A surface of strands and glycine-rich loop, fringed with arginine and lysine, is an awkward thing to bind. Its small residues offer little to grip, and any polar group that a binder covers needs a new partner to replace the water it loses. This was the problem posed by the carboxypeptidase regulator from Burkholderia, of which the sequence here may be a single domain.

Target sequence: MRQQAISRYLAAAALTFGIAGAAFAQSGLPDVQRQGNVSFVSGGVGQDESSAFQRNERRWPLALRFTGAGGEFLADVRVSVRDARGREVLAADARGPYMLVRLAPGRYTIRAAYNGNEQTRTVAVPAKGGAKVAFSWRMQ

The starting binder was a 112-residue nanobody (VHH): EVQLVESGGGLVQAGGSLRLSCVASGIITDNNMMAWYRQPPGNERDWVATIVGGDTYYADSVKGRFTVSRDNAKNTLYLQMNSLEPEDTATYYCWDVFDDIWGQGTLVTVSS

Residues are numbered sequentially along each chain, not by an antibody scheme. All structures and outcomes below came from computer models, and none was checked at the bench.

The first variant, Val52Phe/Asp55Asn, altered CDR2, where Val52 rested against the target's Ala134 and Asp55 only grazed its Gln119. Predicted binding was much weaker than for the starting design. The model could not place the variant reliably, so its contacts were unknown. A phenyl ring may have been too bulky for the valine's space, though the lost charge at 55 could also have mattered.

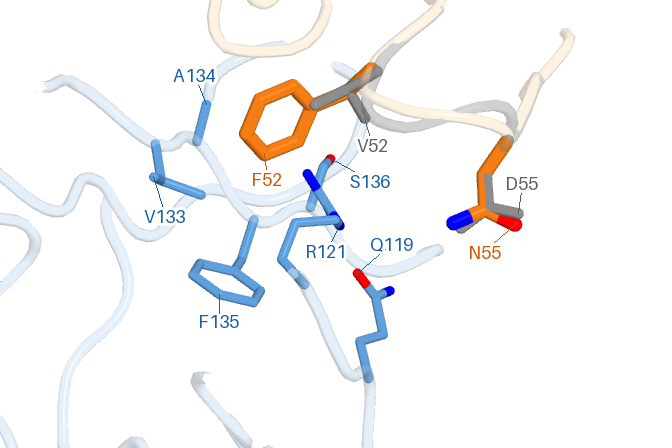
Val52Phe/Asp55Asn near target Gln119 and Ala134, with old side chains in gray, new ones in orange and target residues in blue. Each close-up shows one of several predicted models, with close polar atoms joined by dashes; only those that persist from model to model count as bonds in the text.

Asn31Tyr/Tyr57Phe involved two loops. In CDR1, Asn31 lay on the target's Val133 and made a backbone-to-backbone hydrogen bond with Ala134. In CDR2, Tyr57 touched target Ala69, Ser136 and Arg138 and hydrogen-bonded to Gln119 and the Ser136 backbone. The pair was expected to help, and it became the best design so far. The binder shifted, and Tyr31 hydrogen-bonded to target Glu57 and Arg65 while packing against them and the Lys132–Ala134 stretch. Phe57 kept Ala69 and Ser136 but lost the hydrogen bonds. The broad contact of the new ring at 31 plausibly outweighed that loss, although neither mutation was tried alone.

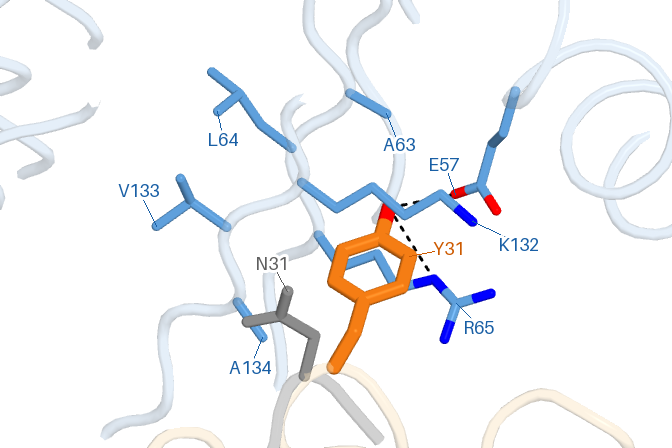
Asn31Tyr beside target Glu57, Arg65 and Val133.

With both mutations carried forward, Thr50Val/Tyr58Trp changed CDR2 residues that hydrogen-bonded to the target: Thr50 to the Ala69 backbone, and Tyr58, through its own backbone, to Arg138. The variant was far inferior by the score, and no dependable binding position emerged. Valine has threonine's shape without its hydroxyl, so it may have left the Ala69 backbone unpaired. The larger ring at 58 was another possible cause.

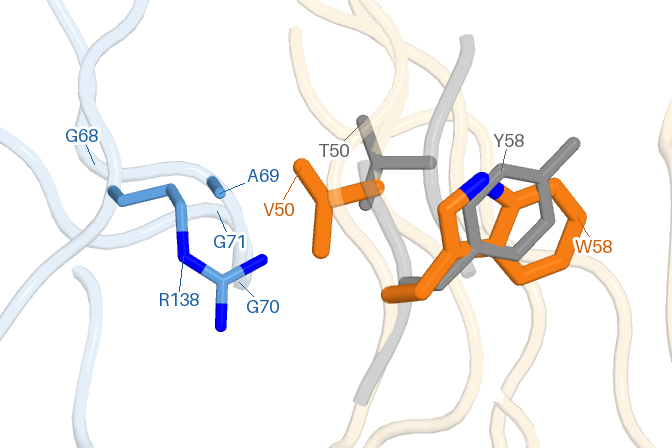
Thr50Val/Tyr58Trp with target Ala69, Gly70 and Arg138.

Tyr31Met/Phe98Leu replaced two rings with aliphatic side chains. Tyr31 had its network around target Glu57 and Arg65, while the binder's Phe98, in CDR3, lay against target Arg65, Thr67, Phe73 and Tyr98, with a backbone bond to Gln54. The change was predicted to destabilize the complex greatly. In a shifted pose, Met31 made no lasting contact, and Leu98 sat against Arg65, Lys132 and Ala134. Losing the flat ring surfaces probably cost more than the leucine recovered.

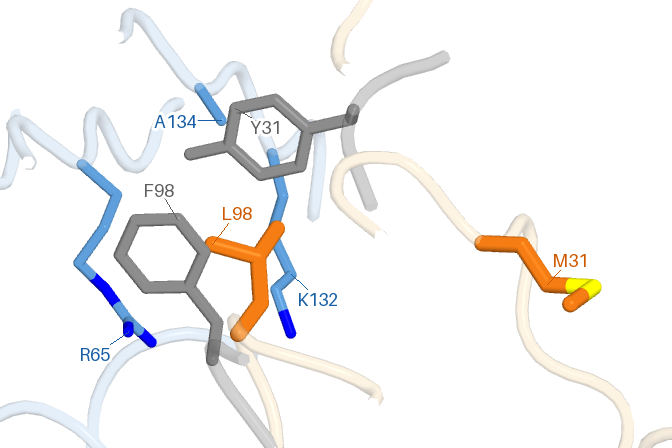
Tyr31Met/Phe98Leu near target Arg65, Lys132 and Ala134.

Tyr31Asn/Phe98Leu gave up the same ring contacts but restored the original residue at 31. Predicted binding fell far below that of the best design so far. The pose moved, Asn31 regained its contact with target Val133 and its backbone pairing with Ala134, and Leu98 settled as in the previous variant. Recovering that pairing was apparently not enough with both rings gone.

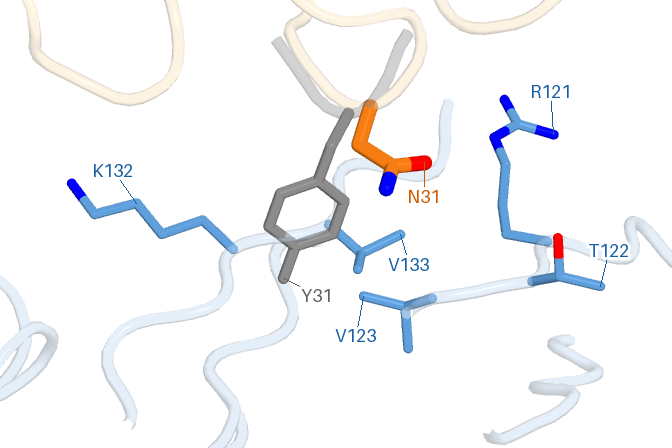
Tyr31Asn among target Arg121, Val123 and Val133.

In Phe57Met/Tyr58Phe, the outgoing Phe57 had covered target Ala69 and Ser136, and Tyr58 had bonded to Arg138 through its backbone. These mutations were expected to hurt considerably. Met57 touched Ala69 and Arg138 but not Ser136, Phe58 kept the backbone bond, and the binder's Tyr31 lost touch with Ala134. Flexible methionine may have covered the surface less well than a ring, but such modest changes did not fully explain the drop.

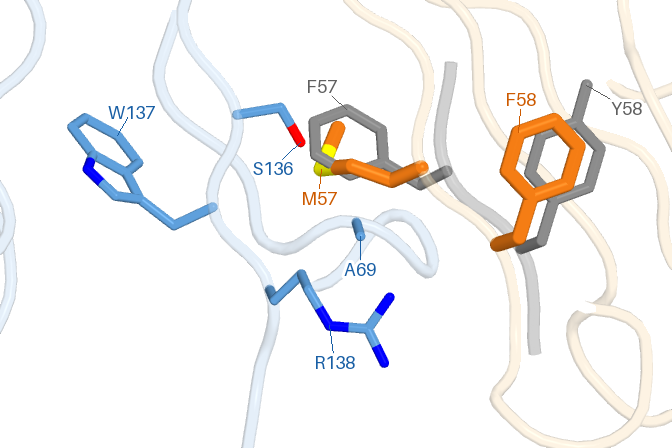
Phe57Met/Tyr58Phe with target Ala69, Ser136 and Arg138.

Tyr58Gln/Trp95Leu substituted the tyrosine whose backbone met target Arg138, together with a CDR3 tryptophan that leaned on target Arg8 and Gly71. The score put this variant far behind, and its position on the target was uncertain. Glycine leaves its backbone open to a broad ring, which leucine would probably cover poorly, though the effect of Gln58 could not be separated.

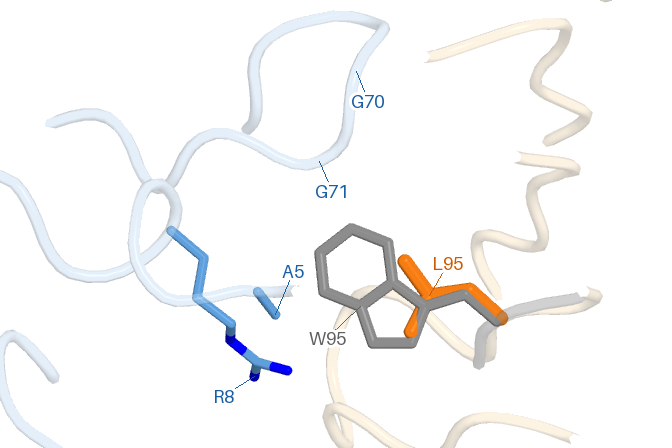
Trp95Leu beside target Arg8, Gly70 and Gly71.

Tyr58Arg/Phe98Ser again changed the residue bonded to target Arg138, along with the ring lying against target Arg65, Thr67, Phe73 and Tyr98. A much less stable complex was predicted, with no trustworthy pose. Serine would leave most of the ring's space empty, and the new arginine might have been repelled by Arg138.

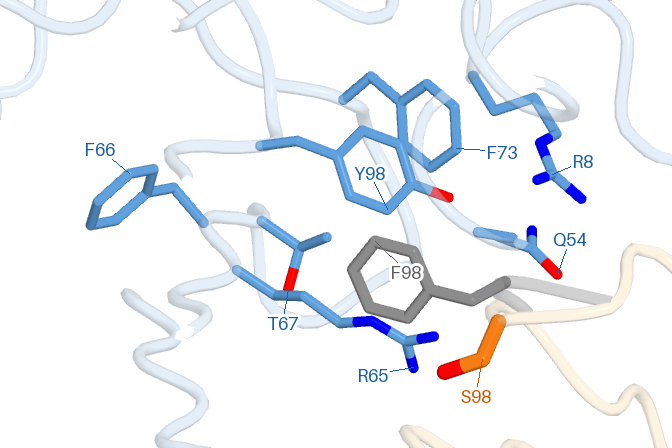
Phe98Ser among target Arg65, Thr67, Phe73 and Tyr98.

Tyr31Phe/Asp100Pro removed the hydroxyl from the tyrosine bonded to target Glu57 and Arg65, and replaced a CDR3 aspartate that formed a salt bridge with target Arg8. Predicted binding was stronger, making this the best design so far. The binder shifted, and Phe31 lay against target Arg121, Val123 and Val133, restoring the backbone pairing with Ala134. Val97 regained a backbone bond to Arg65, Val52 returned to Ala134, and Pro100 had no persistent target contact. The valines and the aliphatic part of Arg121 likely suited a nonpolar ring, while proline may have contributed by stiffening CDR3.

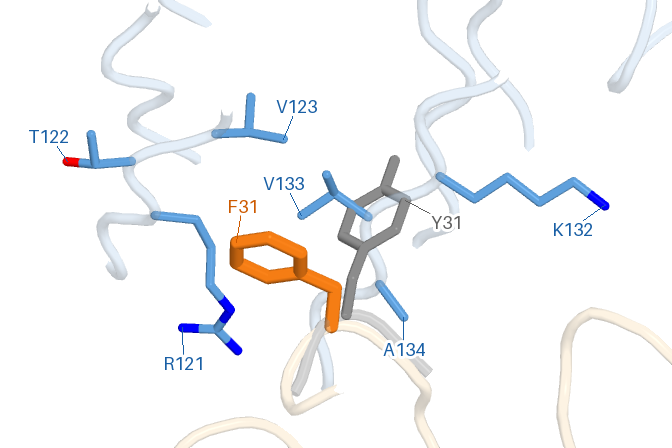
Tyr31Phe with target Arg121, Val123, Val133 and Ala134.

Built on that design, Asp30Ser/Val97Phe changed a CDR1 aspartate with no regular target contact and the valine that both packed against target Arg65 and bonded to it through the backbone. The result was far inferior by the score. Ser30 likewise made no lasting contact, and Phe97 kept the backbone bond but lost the packing. Compact valine may have fitted Arg65 better, or Asp30 may have mattered indirectly on this positively charged surface.

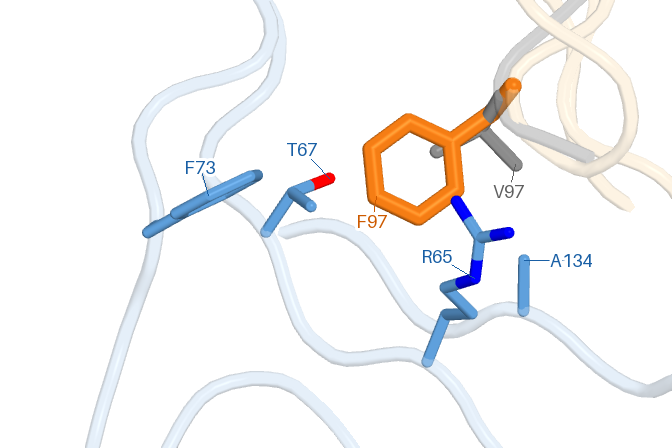
Val97Phe near target Arg65, Thr67 and Phe73.

Phe31Asp/Phe98Leu exchanged the ring on target Arg121, Val123 and Val133, and also Phe98, which now lay on target Arg65 and Lys132–Ala134. The exchange was expected to hurt badly, and the model found no convincing placement. Aspartate might have paired with Arg121, but burying its charge against valines would probably be costly, and leucine again offered less surface at 98.

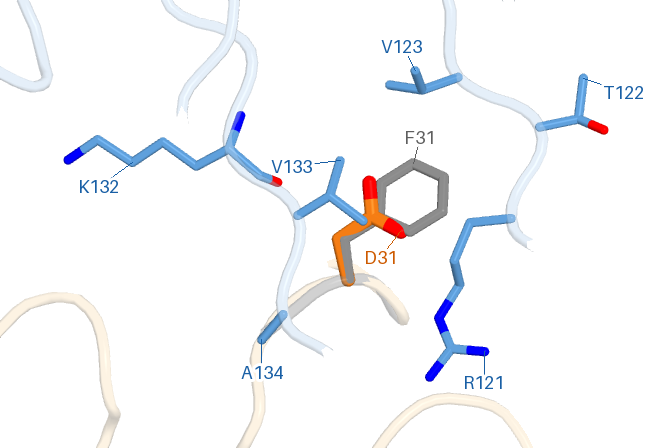
Phe31Asp among target Arg121, Val123 and Val133.

Thr50Ile/Val97Glu replaced the threonine bonded to the target's Ala69 backbone and the valine against its Arg65. The mutations were predicted to destabilize the complex severely. The nanobody adopted a different pose, with Ile50 on target Asn37 and Glu97 in a salt bridge with target Arg102. Arg65 might have seemed a natural partner for glutamate, but the relocation suggested that the original site accommodated one or both mutations poorly.

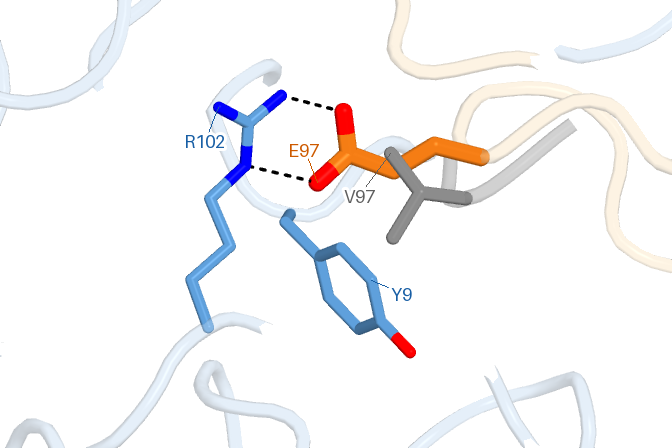
Val97Glu with target Tyr9 and Arg102.

Phe31Met/Phe98Pro altered the two rings that shared target Val133, one reaching toward Arg121 and the other toward Arg65. Predicted binding was far weaker, and the pose could not be determined with confidence. Besides removing aromatic surface, the change put proline at 98, which could have distorted the backbone next to Val97's bond with Arg65.

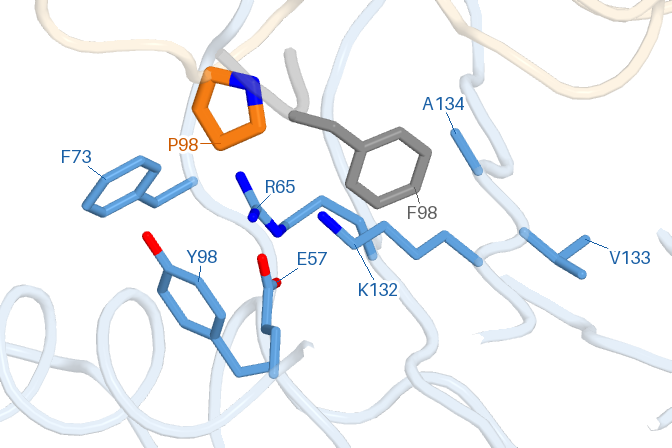
Phe98Pro near target Arg65, Lys132 and Val133.

Phe31Trp/Val97Gln enlarged the ring on target Arg121, Val123 and Val133 and made the residue against Arg65 polar. By the score, this was much worse than the best design so far. Trp31 kept Arg121, Val133 and the Ala134 pairing but touched Thr122 instead of Val123. Gln97 retained the Arg65 contacts and added a hydrogen bond to Thr67. The contacts did not explain so large a loss, though the indole may have fitted less snugly.

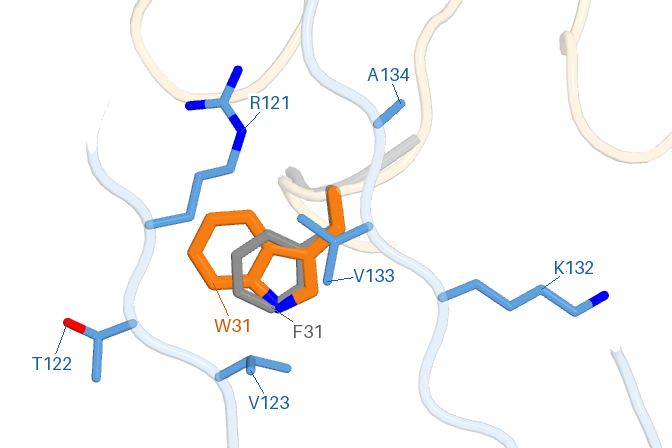
Phe31Trp beside target Arg121, Thr122 and Val133.

Phe31His/Met34Ile changed the same ring on target Arg121, Val123 and Val133, plus a CDR1 methionine that had no consistent target contact. The pair was predicted to stabilize the complex and was carried forward. His31 preserved the packing and the Ala134 pairing, and added a hydrogen bond to the backbone of target Thr122. Imidazole offers a flat face with a polar edge, which likely suited valines bordered by exposed backbone. Ile34 made no lasting contact either, but could have helped from within the nanobody.

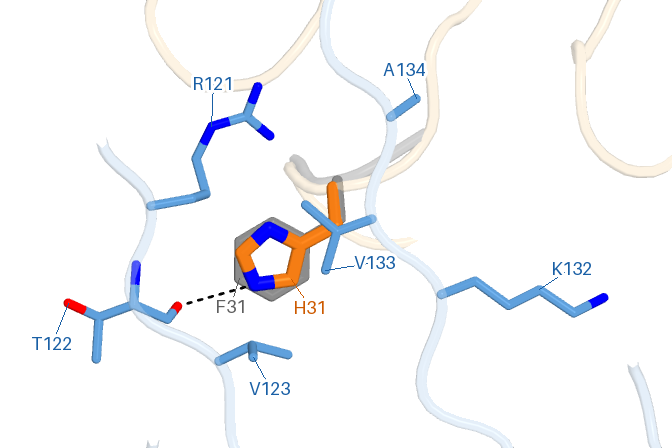
Phe31His with target Arg121, Thr122, Val123 and Val133.

His31Met/Val52Asp replaced that histidine, with its packing and its bond to target Thr122, and the valine resting on target Ala134. Much weaker binding was predicted. Met31 kept Arg121, Val133 and the Ala134 pairing but lost Val123 and Thr122. Asp52 left Ala134, forming a salt bridge with Arg121 and hydrogen bonds to Ser136. These polar contacts apparently did not repay the lost packing and the cost of stripping water from a carboxylate.

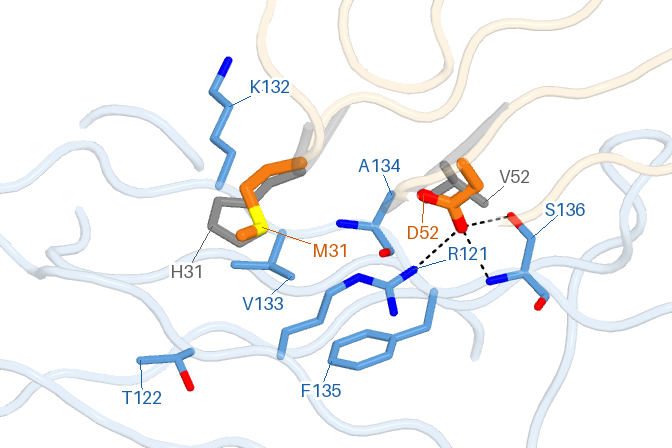
His31Met/Val52Asp near target Arg121, Ala134 and Ser136.

Val52Arg/Tyr58Phe changed the valine on target Ala134 and the tyrosine whose backbone bonded to Arg138. This was expected to hurt greatly, and no reliable complex was modelled. A long, positive side chain near target Arg121 was a plausible cause, but Tyr58Phe had already appeared in a much weaker variant and could have contributed.

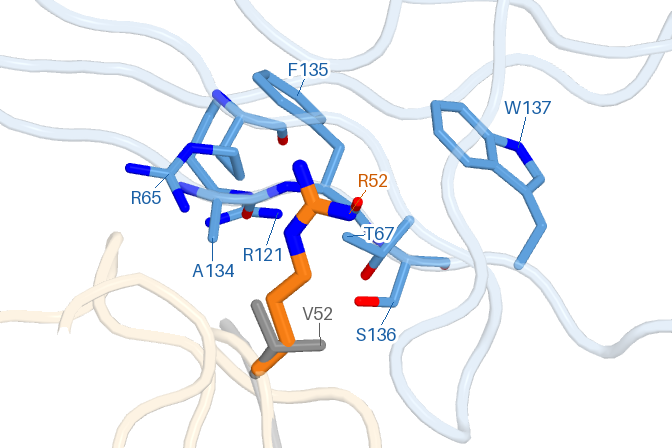
Val52Arg among target Arg65, Arg121 and Ala134.

The best design overall carried Asn31His/Met34Ile/Tyr57Phe/Asp100Pro. Its predicted binding was far stronger than that of the starting nanobody, and its interface was modelled with confidence.

Final sequence: EVQLVESGGGLVQAGGSLRLSCVASGIITDHNMIAWYRQPPGNERDWVATIVGGDTFYADSVKGRFTVSRDNAKNTLYLQMNSLEPEDTATYYCWDVFDPIWGQGTLVTVSS

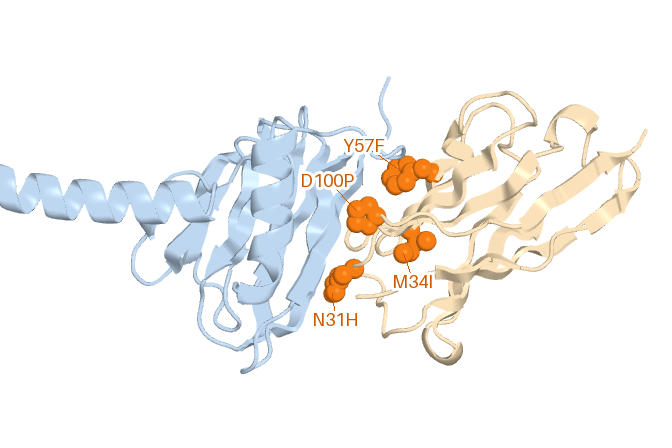
The whole final complex, with the target in pale blue, the binder in pale orange and side chains that differ from the start as orange spheres.

Because mutations always came in pairs, preferences at single positions remained inferences. The predictions favored a medium-sized ring at binder position 31, lying on target Arg121, Val123 and Val133 with its backbone paired to Ala134. Histidine, which also reached the Thr122 backbone, featured in the best design. They favored phenylalanine at 98, against Arg65 and Lys132–Ala134, and at 57, against Ala69 and Ser136–Arg138. Compact valines suited position 52, on Ala134, and position 97, on Arg65. The binder's Thr50 and its framework residues Tyr37 and Trp47 hydrogen-bonded to the backbone of the target's Ala69–Gly70 loop, while the Tyr58 backbone held Arg138.

The predictions argued against giving up the rings at 31, 57, 95 or 98, replacing Tyr58, removing the hydroxyl at 50, or putting bulky or charged side chains at 52 and 97. Despite the target's many positive charges, variants that gained a salt bridge still scored poorly. The modelled preference was for closely fitting rings and valines, with hydrogen bonds made largely to or from backbone.